Fitting a nanobody to a Chloroflexota growth inhibitor

A leucine on a strand of the target lay where the nanobody's first and third binding loops, CDR1 and CDR3, came together. Around it were other nonpolar side chains, bordered by charged residues. The target was a growth inhibitor from an unclassified Chloroflexota bacterium, possibly a single domain of that protein. All structures and binding effects described here were predicted by computation, and none is an experimental finding.

Target sequence: MIGFNRGDVILINFVFSDESGIKLRPAIVVSSDDYHQGRNESVILAVTSRIDRLLIGDHVMADWKEAGLLYPSVATGIIRTINQDMIDRKLGTISSADMRAIDSNLHIMLNLS

Starting nanobody (VHH), 126 residues: QVQLVESGGGLVQAGDSLRLSCAASGRTSDIAVMAWFRQAPGKEREFVAAITWRNGRTYYADSVRGRFTISKDNAKNTVNLRMNSLKSEDTAIYYCAAVTASNYGVDVSSNGGLYWGQGTQVTVSS

Residues are numbered sequentially along each chain, without an antibody numbering scheme. Initially, the binder's CDR1 lay against target Ile22, Leu24 and Arg89, CDR2 reached Asn13, Val15 and the stretch from Asp85 to Arg89, and CDR3 extended across Leu24 toward Leu70. Each step mutated the best design so far, called the parent.

In step 1, the binder bearing Y104L was predicted to stick to the target far less well than the parent. Tyr104, in CDR3, had rested against target Leu11, Leu24, Pro26 and Leu70 and hydrogen-bonded to the Leu70 backbone. With leucine, the binder could not be placed reliably. Leucine has neither a broad ring nor a hydroxyl, so nonpolar character alone was apparently insufficient. The starting design remained the parent.

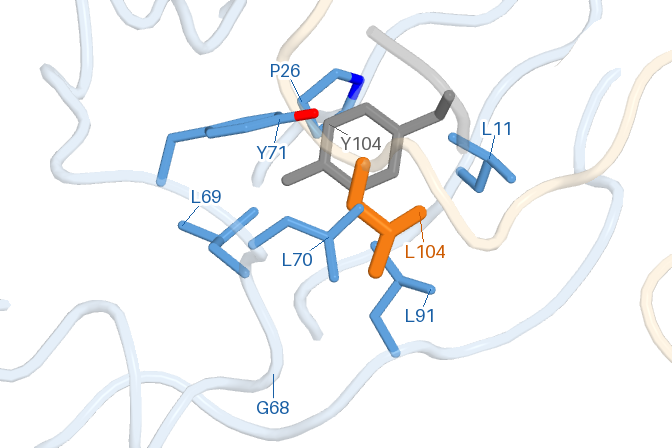
Y104L laid onto the parent's pose near target Leu11, Pro26 and Leu70, with the old side chain gray, the new one orange and target residues blue. Here and below, any dashes link polar atoms that lie close in one sampled model; a bond that most other predictions lack is treated as absent in the text.

In step 2, V33I rendered the binder more potent in predicted binding. Val33, in CDR1, had touched target Ile22, and isoleucine kept that contact while also reaching Asn13. Its extra carbon probably filled spare room. Elsewhere, binder Val106 met target Ser49 and Tyr71 and binder Asp107 formed a salt bridge with target Arg50, although hydrogen bonds from binder Ser29 and Asn55 disappeared. V33I was carried forward.

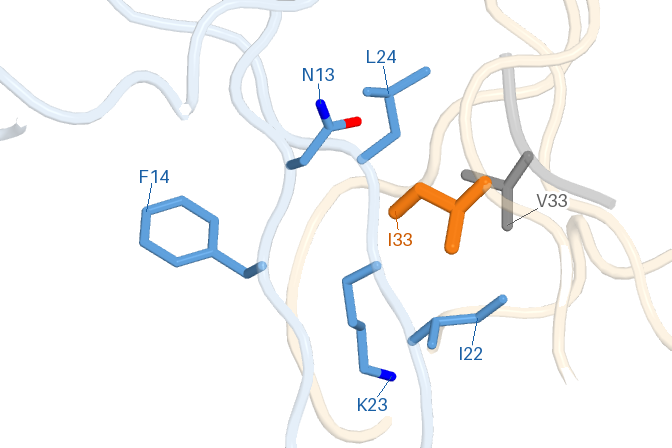
V33I beside target Asn13, Ile22 and Leu24.

In step 3, V99M/Y104M appeared in the model to strongly disfavor complex formation. In the parent's CDR3, Val99 lay on target Ile22 and Leu24, and Tyr104 covered its patch, now including Tyr71. The variant had no dependable docked structure. Flexible methionines may have replaced these more rigid shapes poorly, but their separate effects were unknown. Both were discarded.

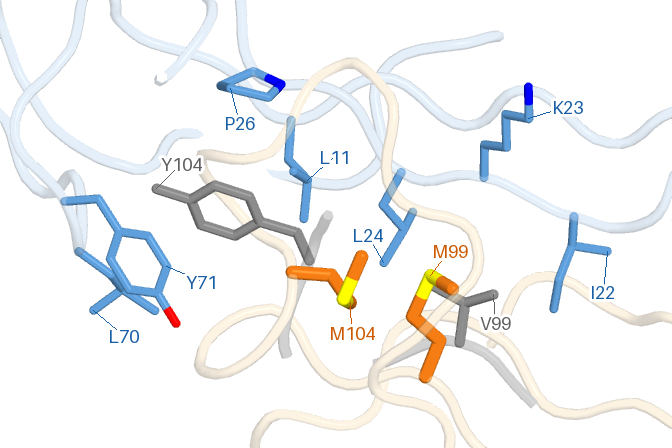
V99M/Y104M near target Ile22, Leu24, Pro26 and Leu70.

In step 4, I33V/A101Y lowered predicted affinity sharply. The return to valine gave up target Asn13. In CDR3, Ala101 had touched only target Arg89, whereas tyrosine also reached Leu11, Leu24 and Asp88, hydrogen-bonding to the last. Despite new bonds from binder Arg57 and Ser102, CDR2 residues Arg54 and Asn55 lost theirs to the backbone of target Asp88 and Asp85. The ring may have displaced that loop, but the reversion could also have contributed. Neither mutation was kept.

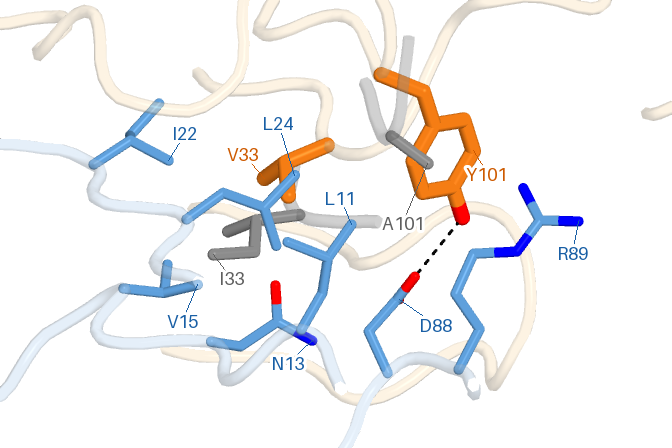
I33V/A101Y among target Asn13, Ile22, Asp88 and Arg89.

In step 5, with I33L in place, the binder was expected to bind less well. Leucine touched target Asn13 and Ile22 just as isoleucine had. Binder Phe37 gained contact with Ile22, but Asp107 lost its salt bridge to target Arg50 and Val108 left target Lys23. Moving the side-chain branch outward seemed to alter how CDR3 settled. Ile33 stayed.

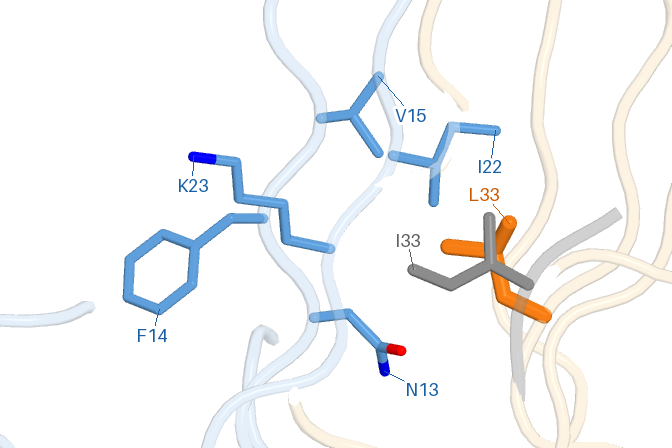
I33L beside target Asn13, Val15 and Ile22.

In step 6, I33Q made the modelled interaction much weaker. Isoleucine's contacts with target Asn13 and Ile22 gave way to a complex with no trustworthy arrangement. An amide pressed against Ile22 would have to shed water, perhaps without finding replacement hydrogen bonds. The parent was retained.

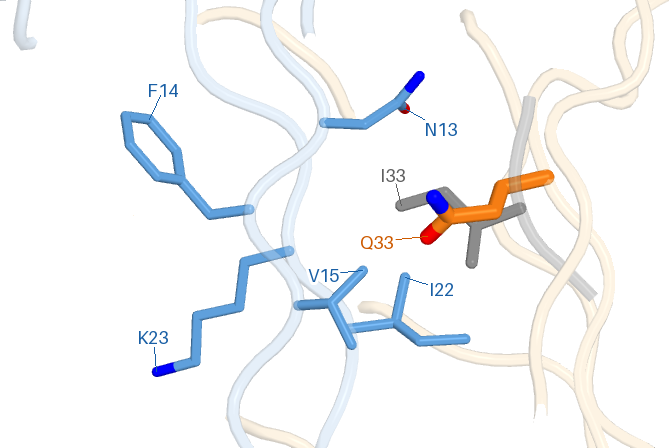
Target Asn13, Val15 and Ile22 around I33Q.

In step 7, the binder carrying Y104L/V108R was predicted to hold the target far more loosely than the parent. The pair replaced the Tyr104 ring and Val108, a CDR3 residue that had touched target Lys23 and bonded to it through the backbone. No convincing binding mode emerged. Arginine near lysine might be repelled, but Y104L alone had done similar damage in step 1, so V108R could not be judged. The pair was dropped.

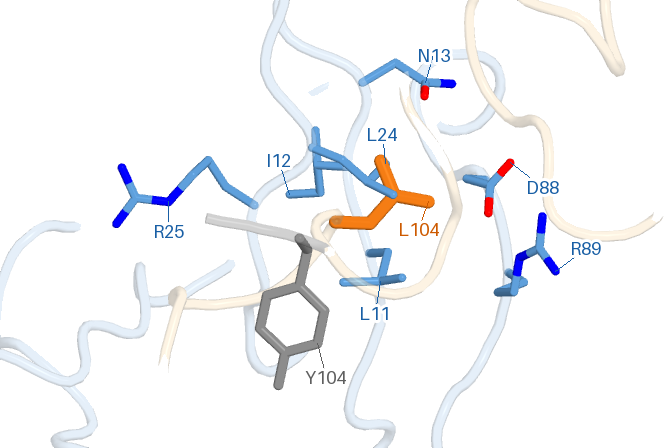
Y104L from this pair, laid onto the parent's pose, with target Leu11, Leu24, Arg25 and Arg89.

In step 8, D30S/A101D left the binder far less potent by prediction. Asp30, in CDR1, had made a salt bridge and a backbone hydrogen bond with target Arg89, while serine made no lasting contact. Asp101 only grazed target Leu24, Leu70 and Arg89, forming no salt bridge where alanine had packed. Binder Tyr104 shifted from target Tyr71 toward Gly68, Leu69 and Leu91. The lost charge pair, a carboxylate near leucines, or both could have been responsible. The parent stood.

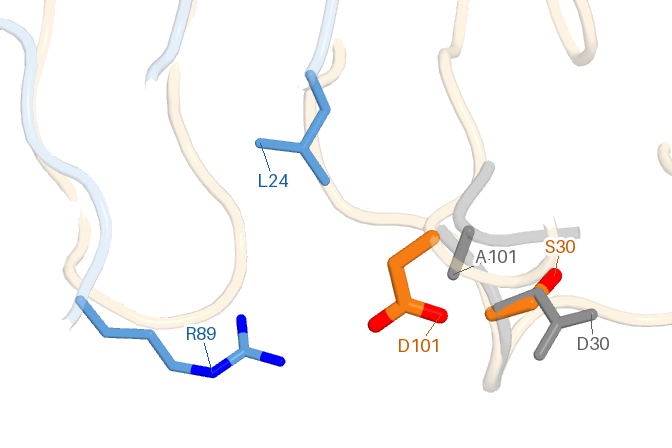
D30S/A101D near target Leu24 and Arg89, with the parent laid onto the variant's pose.

In step 9, R54Y seemed, in the prediction, to disfavor the complex heavily. Arg54 had lain against target Asp88 and Arg89 and hydrogen-bonded to the Asp88 backbone. Tyrosine removed the close approach of like charges but scarcely brushed Asp88, and binder Val108 also lost target Lys23. Arginine's reach and hydrogen-bond donors evidently outweighed any repulsion, and it was kept.

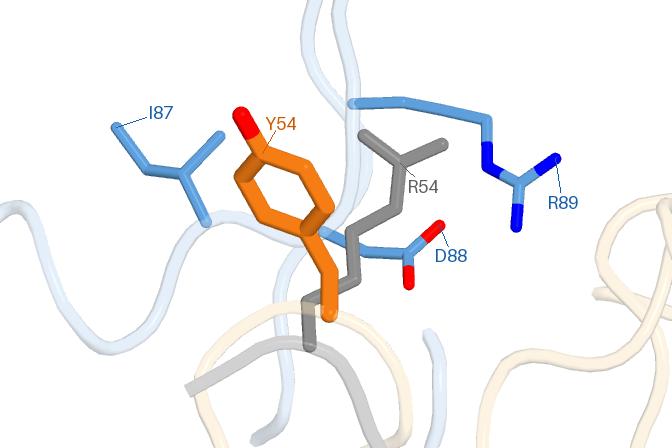
R54Y beside target Ile87, Asp88 and Arg89.

In step 10, A101V raised predicted affinity. Valine preserved alanine's contact with target Arg89 and added Leu11, suggesting that a slightly larger nonpolar group filled a gap. Binder Gly105 formed a backbone-to-backbone hydrogen bond with target Leu24, and framework residues Phe37 and Phe47 met target Ile22. Binder Val106 left target Ser49 and Tyr71, and Arg54 stopped packing on Asp88. This variant became the parent.

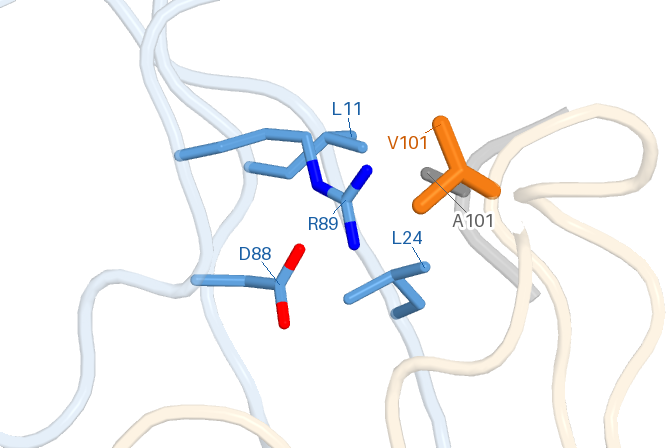
A101V among target Leu11, Leu24, Asp88 and Arg89.

In step 11, with V101M, the binder was expected to bind much worse. Methionine touched target Leu11 and Arg89 as valine had, so the contacts did not explain the difference. Its longer, flexible chain may have suited the space less well than a compact one. Val101 remained.

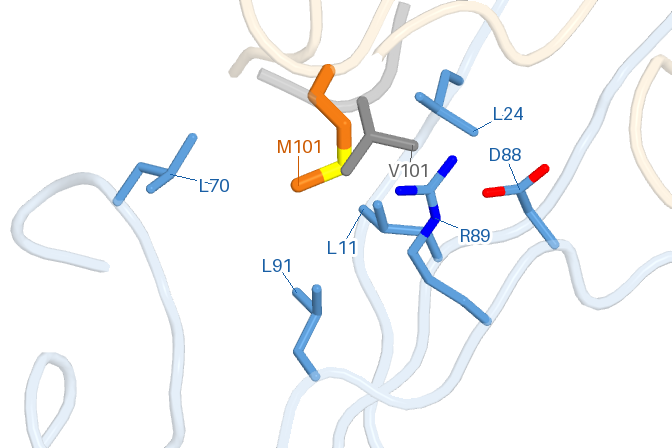
V101M with target Leu11, Leu24, Arg89 and Leu91.

In step 12, Y104G greatly weakened the computed interaction. Glycine removed the side chain that had spanned target Leu11, Leu24, Pro26, Leu70 and Tyr71 and bonded to the Leu70 backbone, and the binder's position became uncertain. As with leucine and methionine, the missing ring and hydroxyl offered a likely explanation. Tyr104 was retained.

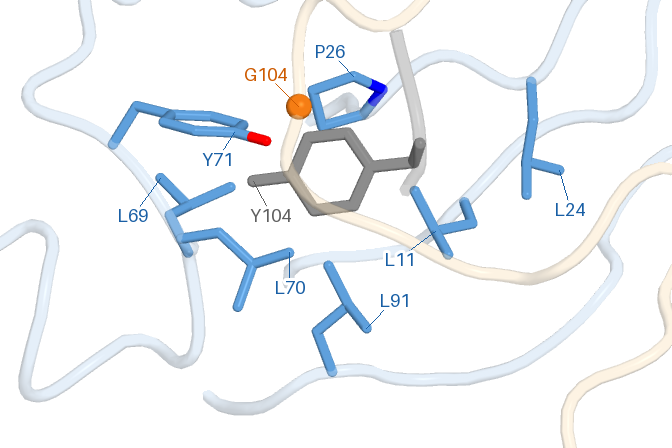
Y104G laid onto the parent's pose near target Leu11, Pro26, Leu70 and Tyr71.

In step 13, the binder bearing A32S/V106E was predicted to stick better than the parent. Ser32, in CDR1, kept alanine's contact with target Leu24 and added a hydrogen bond to Asp88. Position 106, in CDR3, had no persistent target contact as either valine or glutamate. Binder Arg54 moved away from target Arg89, packed on Asp88 and bonded to the backbones of Gln84 and Ile87. The serine hydroxyl offered the more direct explanation, but neither mutation was tested alone. Both were carried forward.

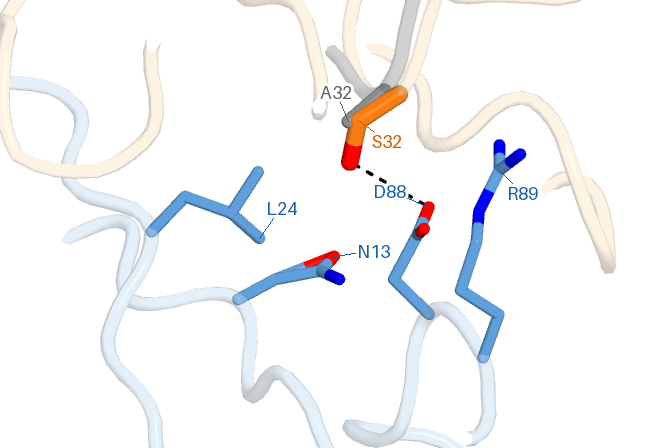
A32S from this pair, beside target Leu24, Asp88 and Arg89.

In step 14, N55R made the binder much less potent in the model. Asn55 had hydrogen-bonded to the backbone of target Asp85. Arginine did so too, while packing on Asp85 and bonding to the Ile87 backbone. However, neighboring binder Arg54 lost its bonds to Gln84 and Ile87 and again approached target Arg89. The adjacent arginines probably competed for the same stretch of backbone. Asn55 was kept.

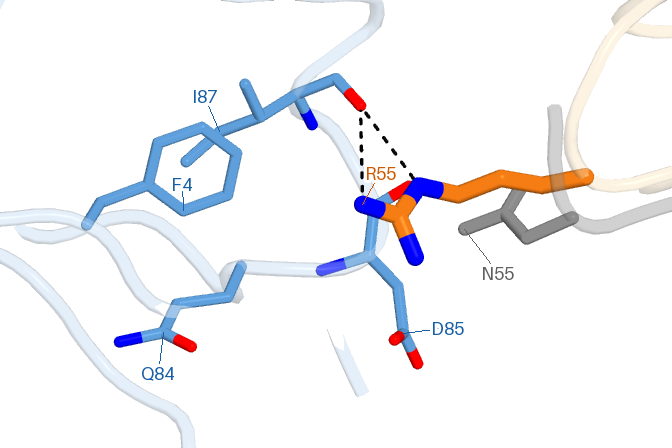
N55R near target Gln84, Asp85 and Ile87.

In step 15, D107S was predicted to work strongly against complex formation. In this parent, Asp107 in CDR3 formed salt bridges with target Lys23 and Arg25. Serine still touched Lys23 but could not pair with either charge, which most likely accounted for the decline. Binder Arg54 also lost its bond to target Gln84. The mutation was discarded.

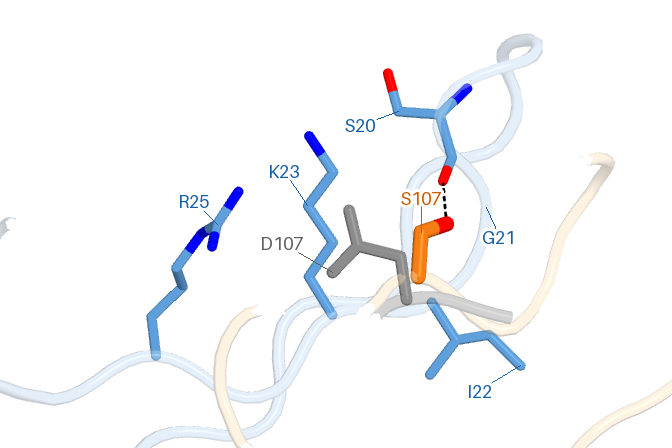
D107S beside target Lys23 and Arg25.

In step 16, D107S/V108A lowered computed affinity substantially. Ser107 made a backbone hydrogen bond with target Arg25 and touched Arg50, but the salt bridges were gone. Val108 had paired its backbone with that of target Ile22, whereas alanine only skimmed Lys23 and Arg25. Binder Gly105 lost its bond to target Leu24, and Arg54 its bonds to Gln84 and Ile87. Since D107S alone had been so costly, the share due to V108A was unclear. The parent was unchanged.

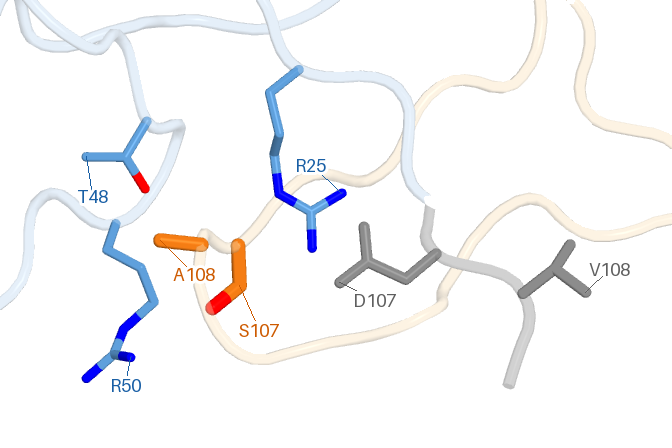
D107S/V108A near target Arg25, Thr48 and Arg50, with the parent laid onto the variant's pose.

The best design overall came from step 13 and carried A32S/V33I/A101V/V106E. Its interface was modelled with confidence, and its predicted binding was far better than that of the starting nanobody.

Final sequence: QVQLVESGGGLVQAGDSLRLSCAASGRTSDISIMAWFRQAPGKEREFVAAITWRNGRTYYADSVRGRFTISKDNAKNTVNLRMNSLKSEDTAIYYCAAVTVSNYGEDVSSNGGLYWGQGTQVTVSS

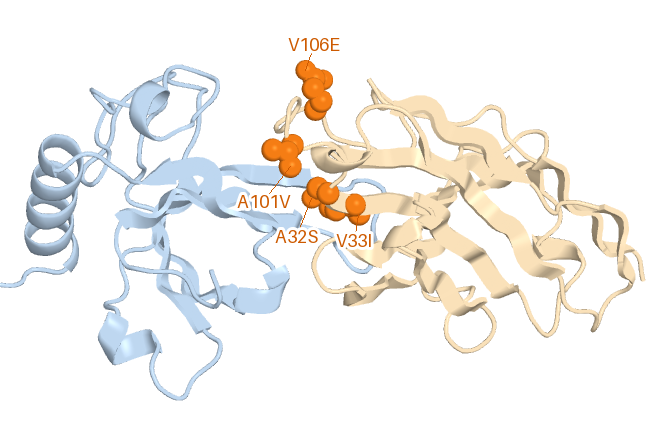
The final complex, with the target pale blue, the binder pale orange and side chains that differ from the start as orange spheres.

The predictions favored a closely fitted nonpolar center. They called for tyrosine at binder position 104, covering the target patch around Leu24, Pro26 and Leu70 and bonding to the Leu70 backbone. Compact, branched side chains did best nearby, with Ile33 against target Asn13, Val15 and Ile22, and Val101 against target Leu11 and Arg89. Binder Val99, Phe37 and Phe47 completed the cover over target Ile22, while the backbones of Gly105 and Val108 paired with target Leu24 and Ile22.

At the edges, the predictions favored an acidic residue at binder position 107 facing target Lys23 and Arg25, and Arg54 with a short polar neighbor, Asn55, along the target backbone from Gln84 to Ile87. Ser32, bonded to target Asp88, was favored in combination with Glu106. They argued against giving up Tyr104 or the charge at 107, and against leucine or glutamine at 33, tyrosine at 54, arginine at 55 and methionine at 101. Larger side chains were favored only in modest increments that left the neighboring loops well seated.